# Nanobody mutations against the Nonlabens nucleoid-associated protein JCM19294_54

Target sequence: MFGDMMGMMGKIKEAQEKVEATKQRMDTVLIDEKSSDNLLNVTVTASRKIKNISINPELLEDQEQLEDYLILTLNKALSKADGIYDQEVAAAAKDGMPNIPGMDMFK

Starting nanobody, numbered sequentially along the chain: DVQLQASGGGSVQAGGSLRLSCVASQNLSSFALLGWYRQVPGSQRERVALIDDDDTDYAGSVEGRFTISRDNAKNSIYLQMNNLKPEDSAVYYCRALSGGSYWGQGTQVTVSS

Computed backbone of the complex, before any changes:
């Protein structure tokens, strides 16, 4: 019993370390998104940092148009980043603690 | 030159629904972004909903209640408005974008409590 508890606590610590390492790695995972006409391109990290915005000069002639392109394209990129972040963090937590009784309740 | 004709406005009680339509004179597939906007007299025009292909974005005030869609076969953009509130009362406009922009004529939506 005590040995099983110590082994389980060690596995929990390893899972926590993997989750933290995965969160840090998300800063380097890049997501590129664009408008369907390629006039706006953006790059964000999986940790939701904006790295690049590339604007075709054609969009600069109408301020409202540029704003609409930015809103849609950036939100598309950030939504994809959220999905990747959540999936990778969840996978890291599960990989560190497979087969721990009751752990499925915390997923 | 692109012509956009908006319709489907009208008067409805709070909690009701309306569906706005906007028909284009040209093939909608030639535009990247399509949108619905609204304006109350004396106020700035507010962005309501945007669509590019299947990707959508909504103003926070309408999220979960309004749905933008497009039907390229009918050259049409739609705004399904559910659970309408008095603050949704405005003139609604559609817009088509492809590195230049075209506006439709507005259609009045009036929601009474």
């Amino acid at each position: 019993m005590f040995g099983d508890m110590m082994g389980m606590m060690g596995k929990i610590k390893e899972a926590q370390e993997k989750v933290e390492a995965t969160k840090q790695r998300m800063d380097t995972v890049l997501i590129d998104e664009k408008s369907s006409d390629n006039l706006l391109n953006v790059t964000v990290t999986a940790s939701r940092k904006i790295k690049n915005i590339s604007i075709n000069p054609e969009l600069l002639e109408d301020q409202e148009q540029l704003e609409d392109y930015l809103i849609l394209t950036l939100n598309k990129a950030l939504s994809k980043a959220d999905g990747i972040y959540d999936q990778e963090v969840a996978a890291a937590a599960k990989d560190g603690m497979p087969n721990i009784p009751g752990m499925d309740m915390f997923k | 030159d692109v012509q956009l004709q908006a319709s489907g406005g009208g008067s409805v009680q709070a909690g009701g629904s309306l569906r706005l339509s906007c028909v284009a004179s040209q093939n909608l597939s030639s535009f990247a972004l399509l949108g619905w906007y609204r304006q109350v007299p004396g106020s700035q025009r507010e962005r309501v909903a945007l669509i590019d292909d299947d990707d959508t974005d909504y103003a926070g005030s309408v999220e979960g209640r309004f749905t933008i869609s497009r039907d390229n076969a009918k050259n049409s953009i739609y705004l399904q408005m559910n659970n309408l509130k008095p603050e949704d009362s405005a003139v609604y406009y559609c817009r088509a974008l492809s590195g230049g922009s075209y506006w439709g004529q507005g259609t009045q939506v009036t929601v009474s409590s």

All structures and changes in binding described here were computed, not measured.

## Round 1: D53A and L97V

D53A with L97V gave lower predicted affinity than the starting design, which remained the reference (the best design so far). In CDR2, Ala53 lost a marginal contact with the target's Ser36. In CDR3, Val97 packed against target Gln65 and Tyr69 as leucine had, but the neighbouring Arg95 lost its salt bridge to target Glu64, a possible cause.

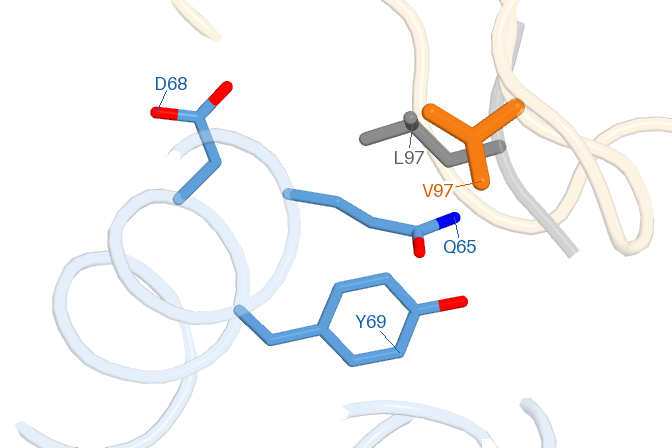
L97V beside Gln65, Asp68 and Tyr69, with the old side chain gray, the new one orange and target residues blue. In every panel, a dashed line is a polar contact in that particular model; the description keeps to bonds found in a majority of the models.

## Round 2: D55R, D57E, R95Q and G100A

These mutations left predicted affinity essentially unchanged and were not kept. Arg55 gave up a salt bridge to target Lys76, and Gln95 replaced bridges to target Asp62, Glu64 and Asp68 with a hydrogen bond to Asp68. New packing of the longer Glu57 against target Ile71, Leu72 and Asn75 may have compensated.

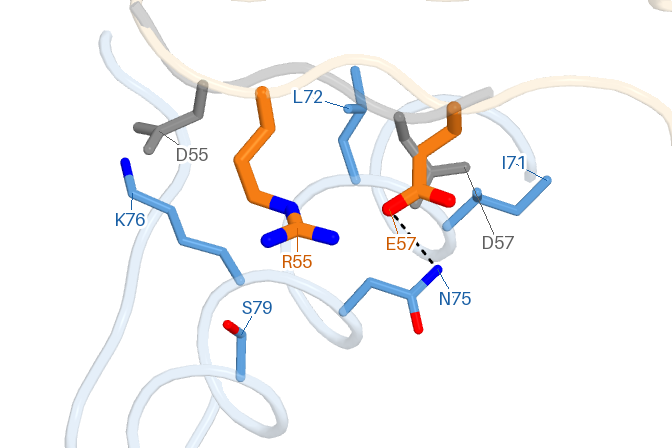
D57E and D55R near target Ile71, Leu72, Asn75 and Lys76.

## Round 3: L50Y and G99T

The modelled interaction became much weaker with L50Y and G99T. In the reference, Leu50 of CDR2 lay against target Asp68 and Leu72, and the Gly99 backbone hydrogen-bonded to target Gln65. Tyrosine may have been too bulky, but the mutant could not be placed reliably enough to tell.

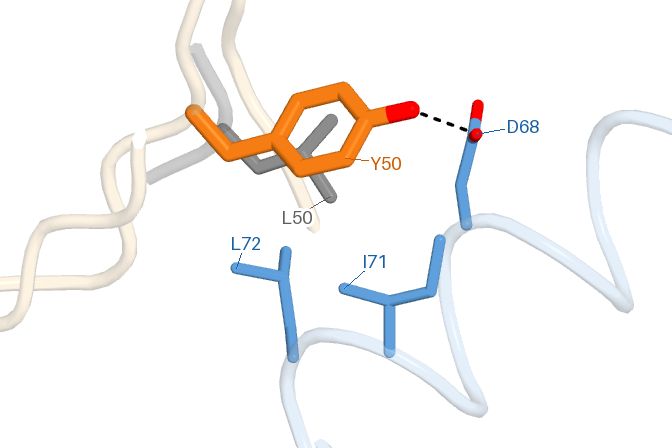
L50Y with target Asp68, Ile71 and Leu72.

## Round 4: L50M and D52E

Predicted affinity fell with L50M and D52E. The binder's Asp52 had hydrogen-bonded to target Ser36 and, like Leu50, rested on target Leu72. Longer side chains might have disturbed this fit, although the mutant's position was too uncertain to show it.

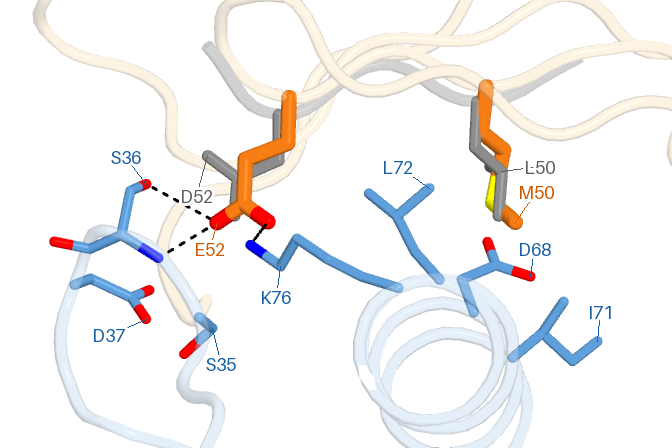
D52E and L50M near target Ser36, Asp68 and Leu72.

## Round 5: A32Q, L50V, D52N and S101K

This combination sharply lowered predicted affinity. It shortened Leu50, neutralised Asp52 and enlarged Ala32 and Ser101, which had contacted target Asp37 and Asp62, respectively. No dependable binding geometry emerged, and no single mutation could be blamed.

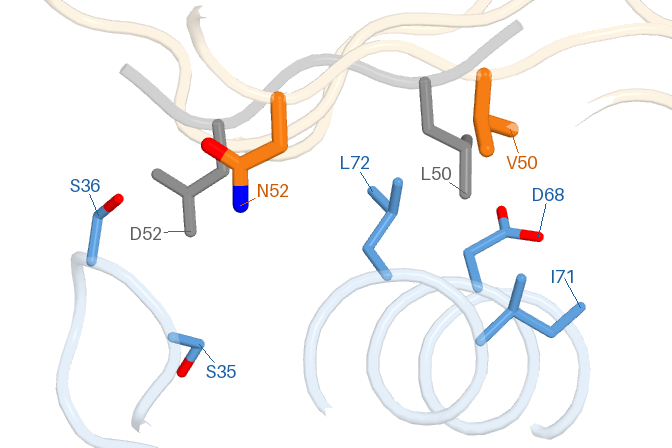
D52N and L50V near target Ser36, Asp68 and Leu72.

## Round 6: L50F, D53G, R95H and G100N

Together these mutations made the modelled interaction far weaker. Histidine is shorter than arginine and mostly uncharged, so it would probably not sustain the salt bridges of Arg95, while phenylalanine added bulk at position 50. These remained conjectures, since the complex was poorly defined.

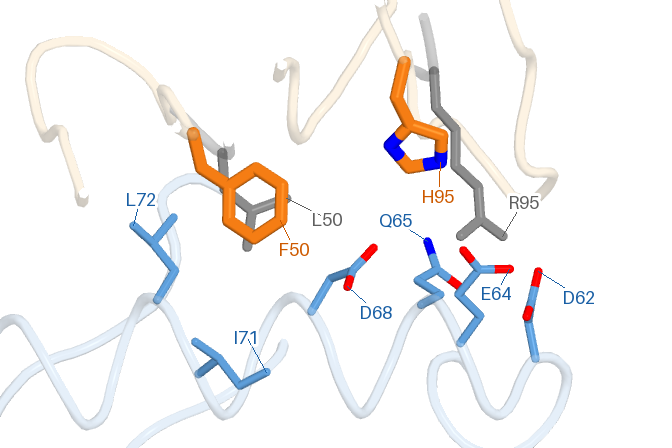
R95H and L50F with target Asp62, Glu64, Asp68 and Leu72.

## Round 7: L28I, L33I, D55S and G99R

Predicted affinity stayed about level with this set, so the reference stood. In CDR1, Ile28 made no stable contact, and Ile33 preserved packing on target Asp68, Tyr69 and Leu72. Arg99 exchanged a backbone hydrogen bond to target Gln65 for packing on Leu39 and a salt bridge to Glu58. Ser55 could not pair with target Lys76, but the binder's Asp52 and Asp54 took over.

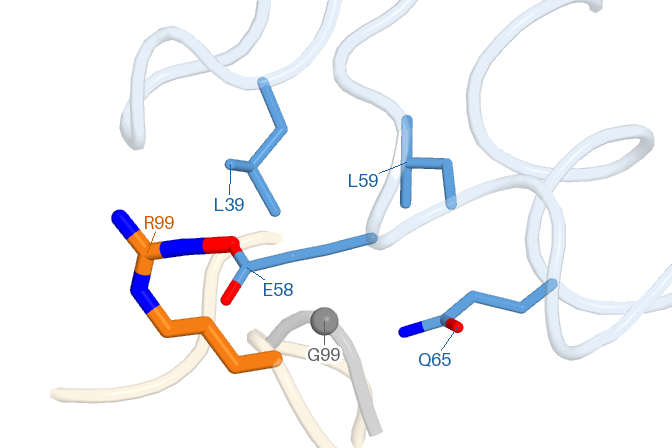
G99R among target Leu39, Glu58 and Gln65.

## Round 8: L28I, L33I, D57Y and G99R

These mutations raised predicted affinity, and the design became the new reference. The isoleucines behaved as in round 7, and Arg99 again reached target Leu39 and Glu58. Tyr57 traded aspartate's hydrogen bond to target Asn75 for packing on Ile71. Because the two rounds differed only at positions 55 and 57, covering that hydrophobic side chain with an aromatic ring plausibly helped, though retaining Asp55 may also have mattered.

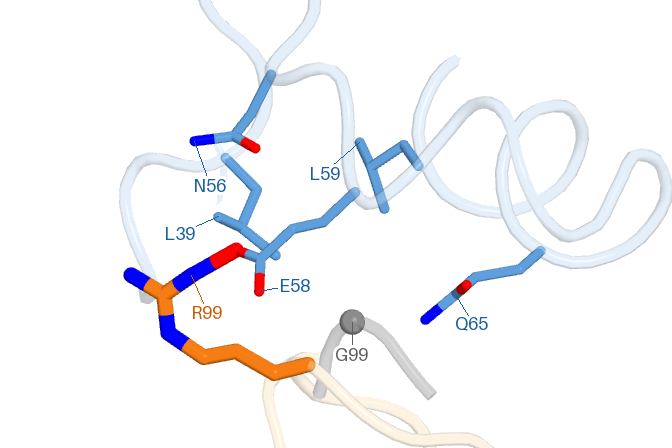
G99R with target Leu39, Asn56 and Glu58.

## Round 9: L50M, D55E, L97F and S101Y

The modelled interaction weakened with this set. Met50 extended to target Ile71, Glu55 packed on target Asn75 and Lys76, and Tyr101 lay against target Asp62, whereas Phe97 lost leucine's contact with target Asp68. The mostly increased packing did not explain the decline.

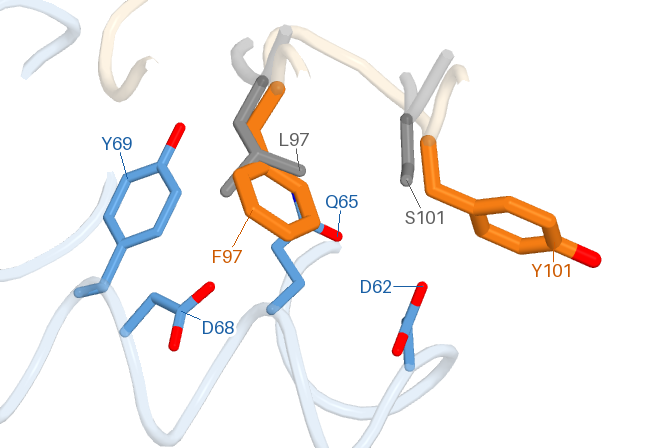
L97F and S101Y near target Asp62, Gln65, Asp68 and Tyr69.

## Round 10: L50K and R95I

A large drop in predicted affinity followed L50K and R95I. Isoleucine could not reproduce the binder's salt bridges to the acidic patch around target Glu64, and lysine placed a charge where Leu50 had met target Leu72. Either could have been costly, but no trustworthy arrangement of the complex was obtained.

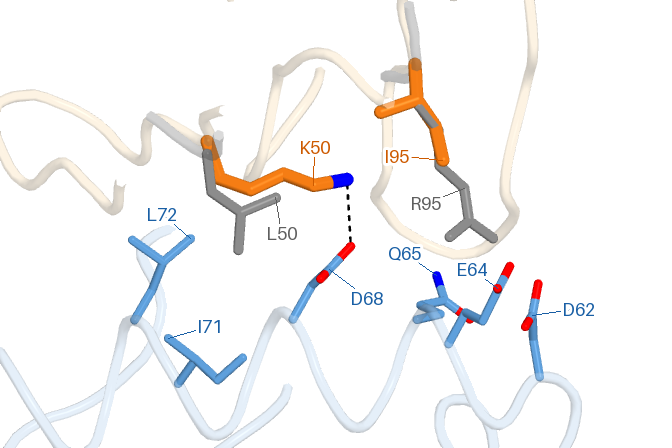
L50K and R95I with target Asp62, Glu64, Asp68 and Leu72.

## Round 11: D53H and R99K

D53H and R99K made little difference to predicted affinity and were not adopted. His53, like aspartate, only grazed target Ser36. Lys99 still touched target Glu58 but lost the salt bridge and the packing on Leu39, suggesting that neither was essential.

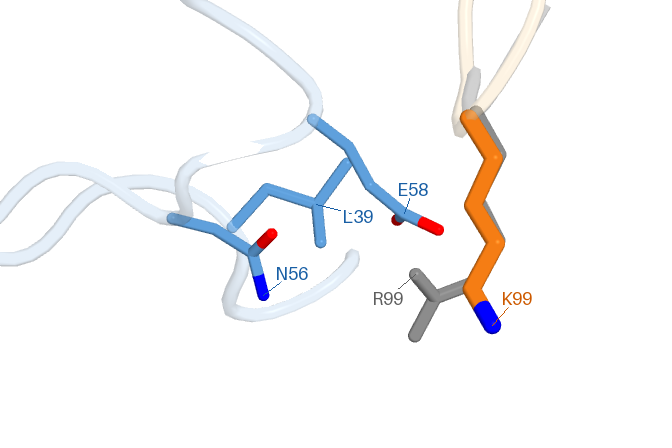
R99K beside target Leu39, Asn56 and Glu58.

## Round 12: F31R, A32T, L50M and D55L

With these mutations, predicted affinity was much lower. Arg31 remained peripheral, Met50 again reached target Ile71, and Leu55 packed on target Lys76. However, Thr32 lost alanine's contacts with target Asp37 and Tyr69, and both Ile33 and Arg95 disengaged from target Asp68. This loosening probably outweighed the added packing.

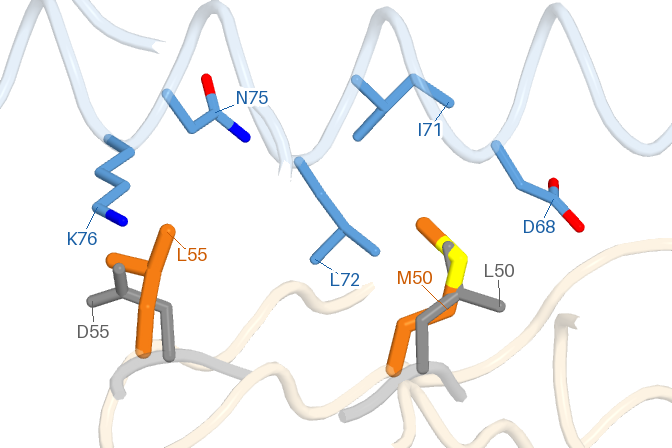
L50M and D55L near target Ile71, Leu72 and Lys76.

## Round 13: I51V and L97K

I51V with L97K weakened the modelled interaction. Val51 lost a faint contact with target Leu72, and Lys97 kept target Gln65 while losing Asp68 and Tyr69. Despite the acidic surface nearby, the lysine formed no salt bridge, so its charge apparently went unrewarded.

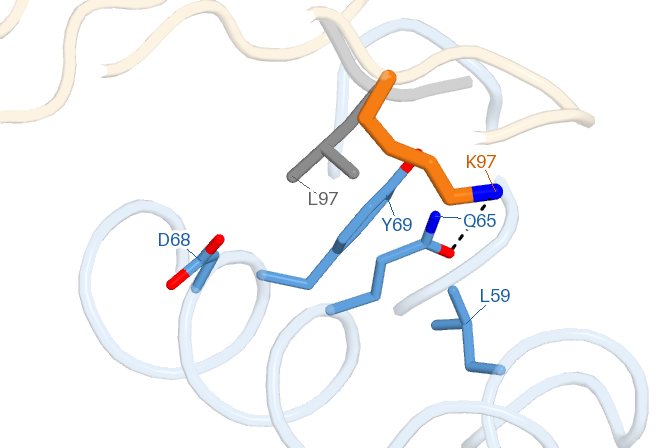
L97K with target Gln65, Asp68 and Tyr69.

## Round 14: D55S and L97D

Predicted affinity rose with D55S and L97D, and both were carried into the new reference. Ser55 packed on target Lys76. Asp97 retained packing only on target Gln65 and sat near the like-charged Asp68, so its own contacts did not explain the gain. A small shift in fit may have, since the binder's Leu50 now reached Ile71, Arg95 packed on Glu64, and Gly100 recovered a backbone hydrogen bond to Gln65.

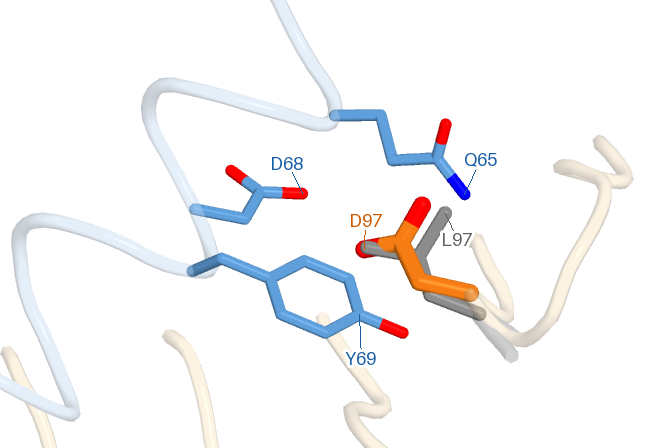
L97D beside target Gln65, Asp68 and Tyr69.

## Round 15: L50M, I51Y, D97T and G100E

The modelled interaction was far weaker after these mutations. Met50 matched leucine's contacts, Tyr51 scarcely met target Leu72, and Thr97 restored packing on target Tyr69. Glu100, however, lost glycine's backbone hydrogen bond to target Gln65, while the binder's Tyr37 and Arg95 lost packing on Glu64 and Ser101 its hydrogen bond to Asp62. An added carboxylate near these acidic residues may have displaced CDR3.

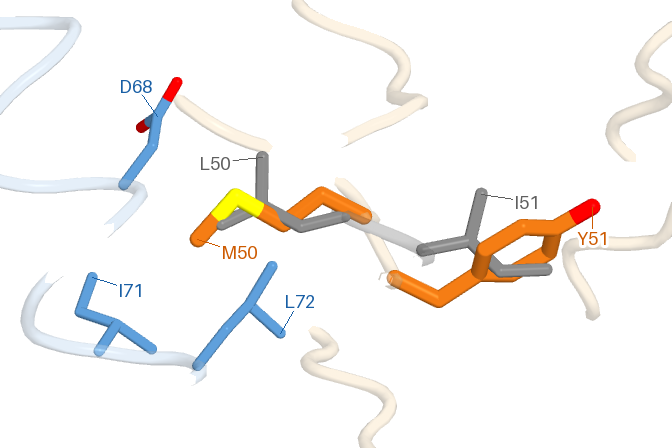
L50M and I51Y with target Asp68, Ile71 and Leu72.

## Round 16: L50R and S55N

L50R and S55N reduced predicted affinity greatly. Asn55 packed on target Lys76 as serine had. Arg50 formed a salt bridge to target Asp68 but abandoned Ile71 and Leu72, and Arg95 lost its own bridge to Asp68. The new arginine thus seemed to displace an existing ion pair while sacrificing hydrophobic contact.

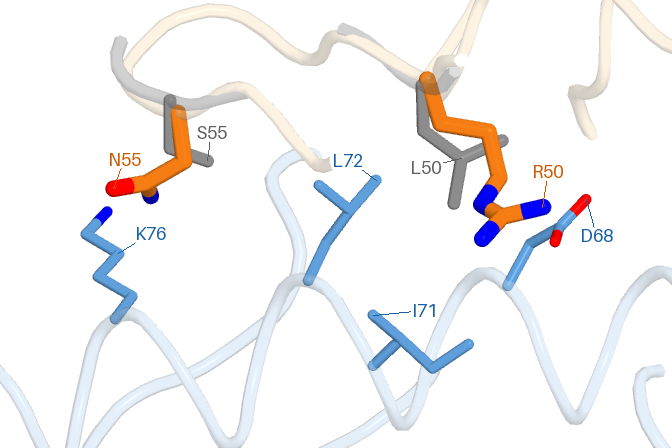
L50R and S55N near target Asp68, Ile71, Leu72 and Lys76.

## The final design

The round 14 design, carrying L28I, L33I, D55S, D57Y, L97D and G99R, was the best overall. Its predicted affinity was far higher than that of the starting nanobody, although its interface was modelled with only moderate confidence.

Final sequence: DVQLQASGGGSVQAGGSLRLSCVASQNISSFAILGWYRQVPGSQRERVALIDDDSTYYAGSVEGRFTISRDNAKNSIYLQMNNLKPEDSAVYYCRADSRGSYWGQGTQVTVSS

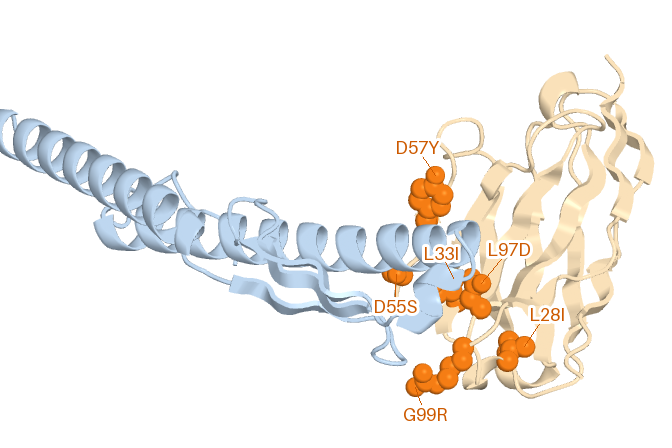
The final complex, with the target pale blue, the binder pale orange and side chains that differ from the start as orange spheres.

## What the target wants from a binder

The predictions favored hydrophobic cover for the target's helical Tyr69, Ile71 and Leu72, supplied by the binder's Ile33, Leu50 and Tyr57. Every design that replaced Leu50, whether with an aromatic, a charged residue, valine or methionine, had lower predicted affinity, though each carried other mutations too.

Around this patch, the models favored complementary charge. The binder's framework Arg45 and Arg47, with Arg95, met the target's acidic Asp62, Glu64, Glu67 and Asp68; Arg99 reached Glu58; and Asp52 and Asp54 paired with Lys76. Glutamine at 95 and lysine at 99 were each tolerated in one combination. Small residues suited position 32, against target Asp37 and Tyr69, and position 100, whose backbone bonded to target Gln65.

Charge alone was an unreliable guide, since the preferred design paired Ser55 with Asp97 despite the nearby target Asp68. The predictions argued chiefly against replacing Leu50 and, more tentatively, against enlarging Ala32 or putting large side chains at position 100.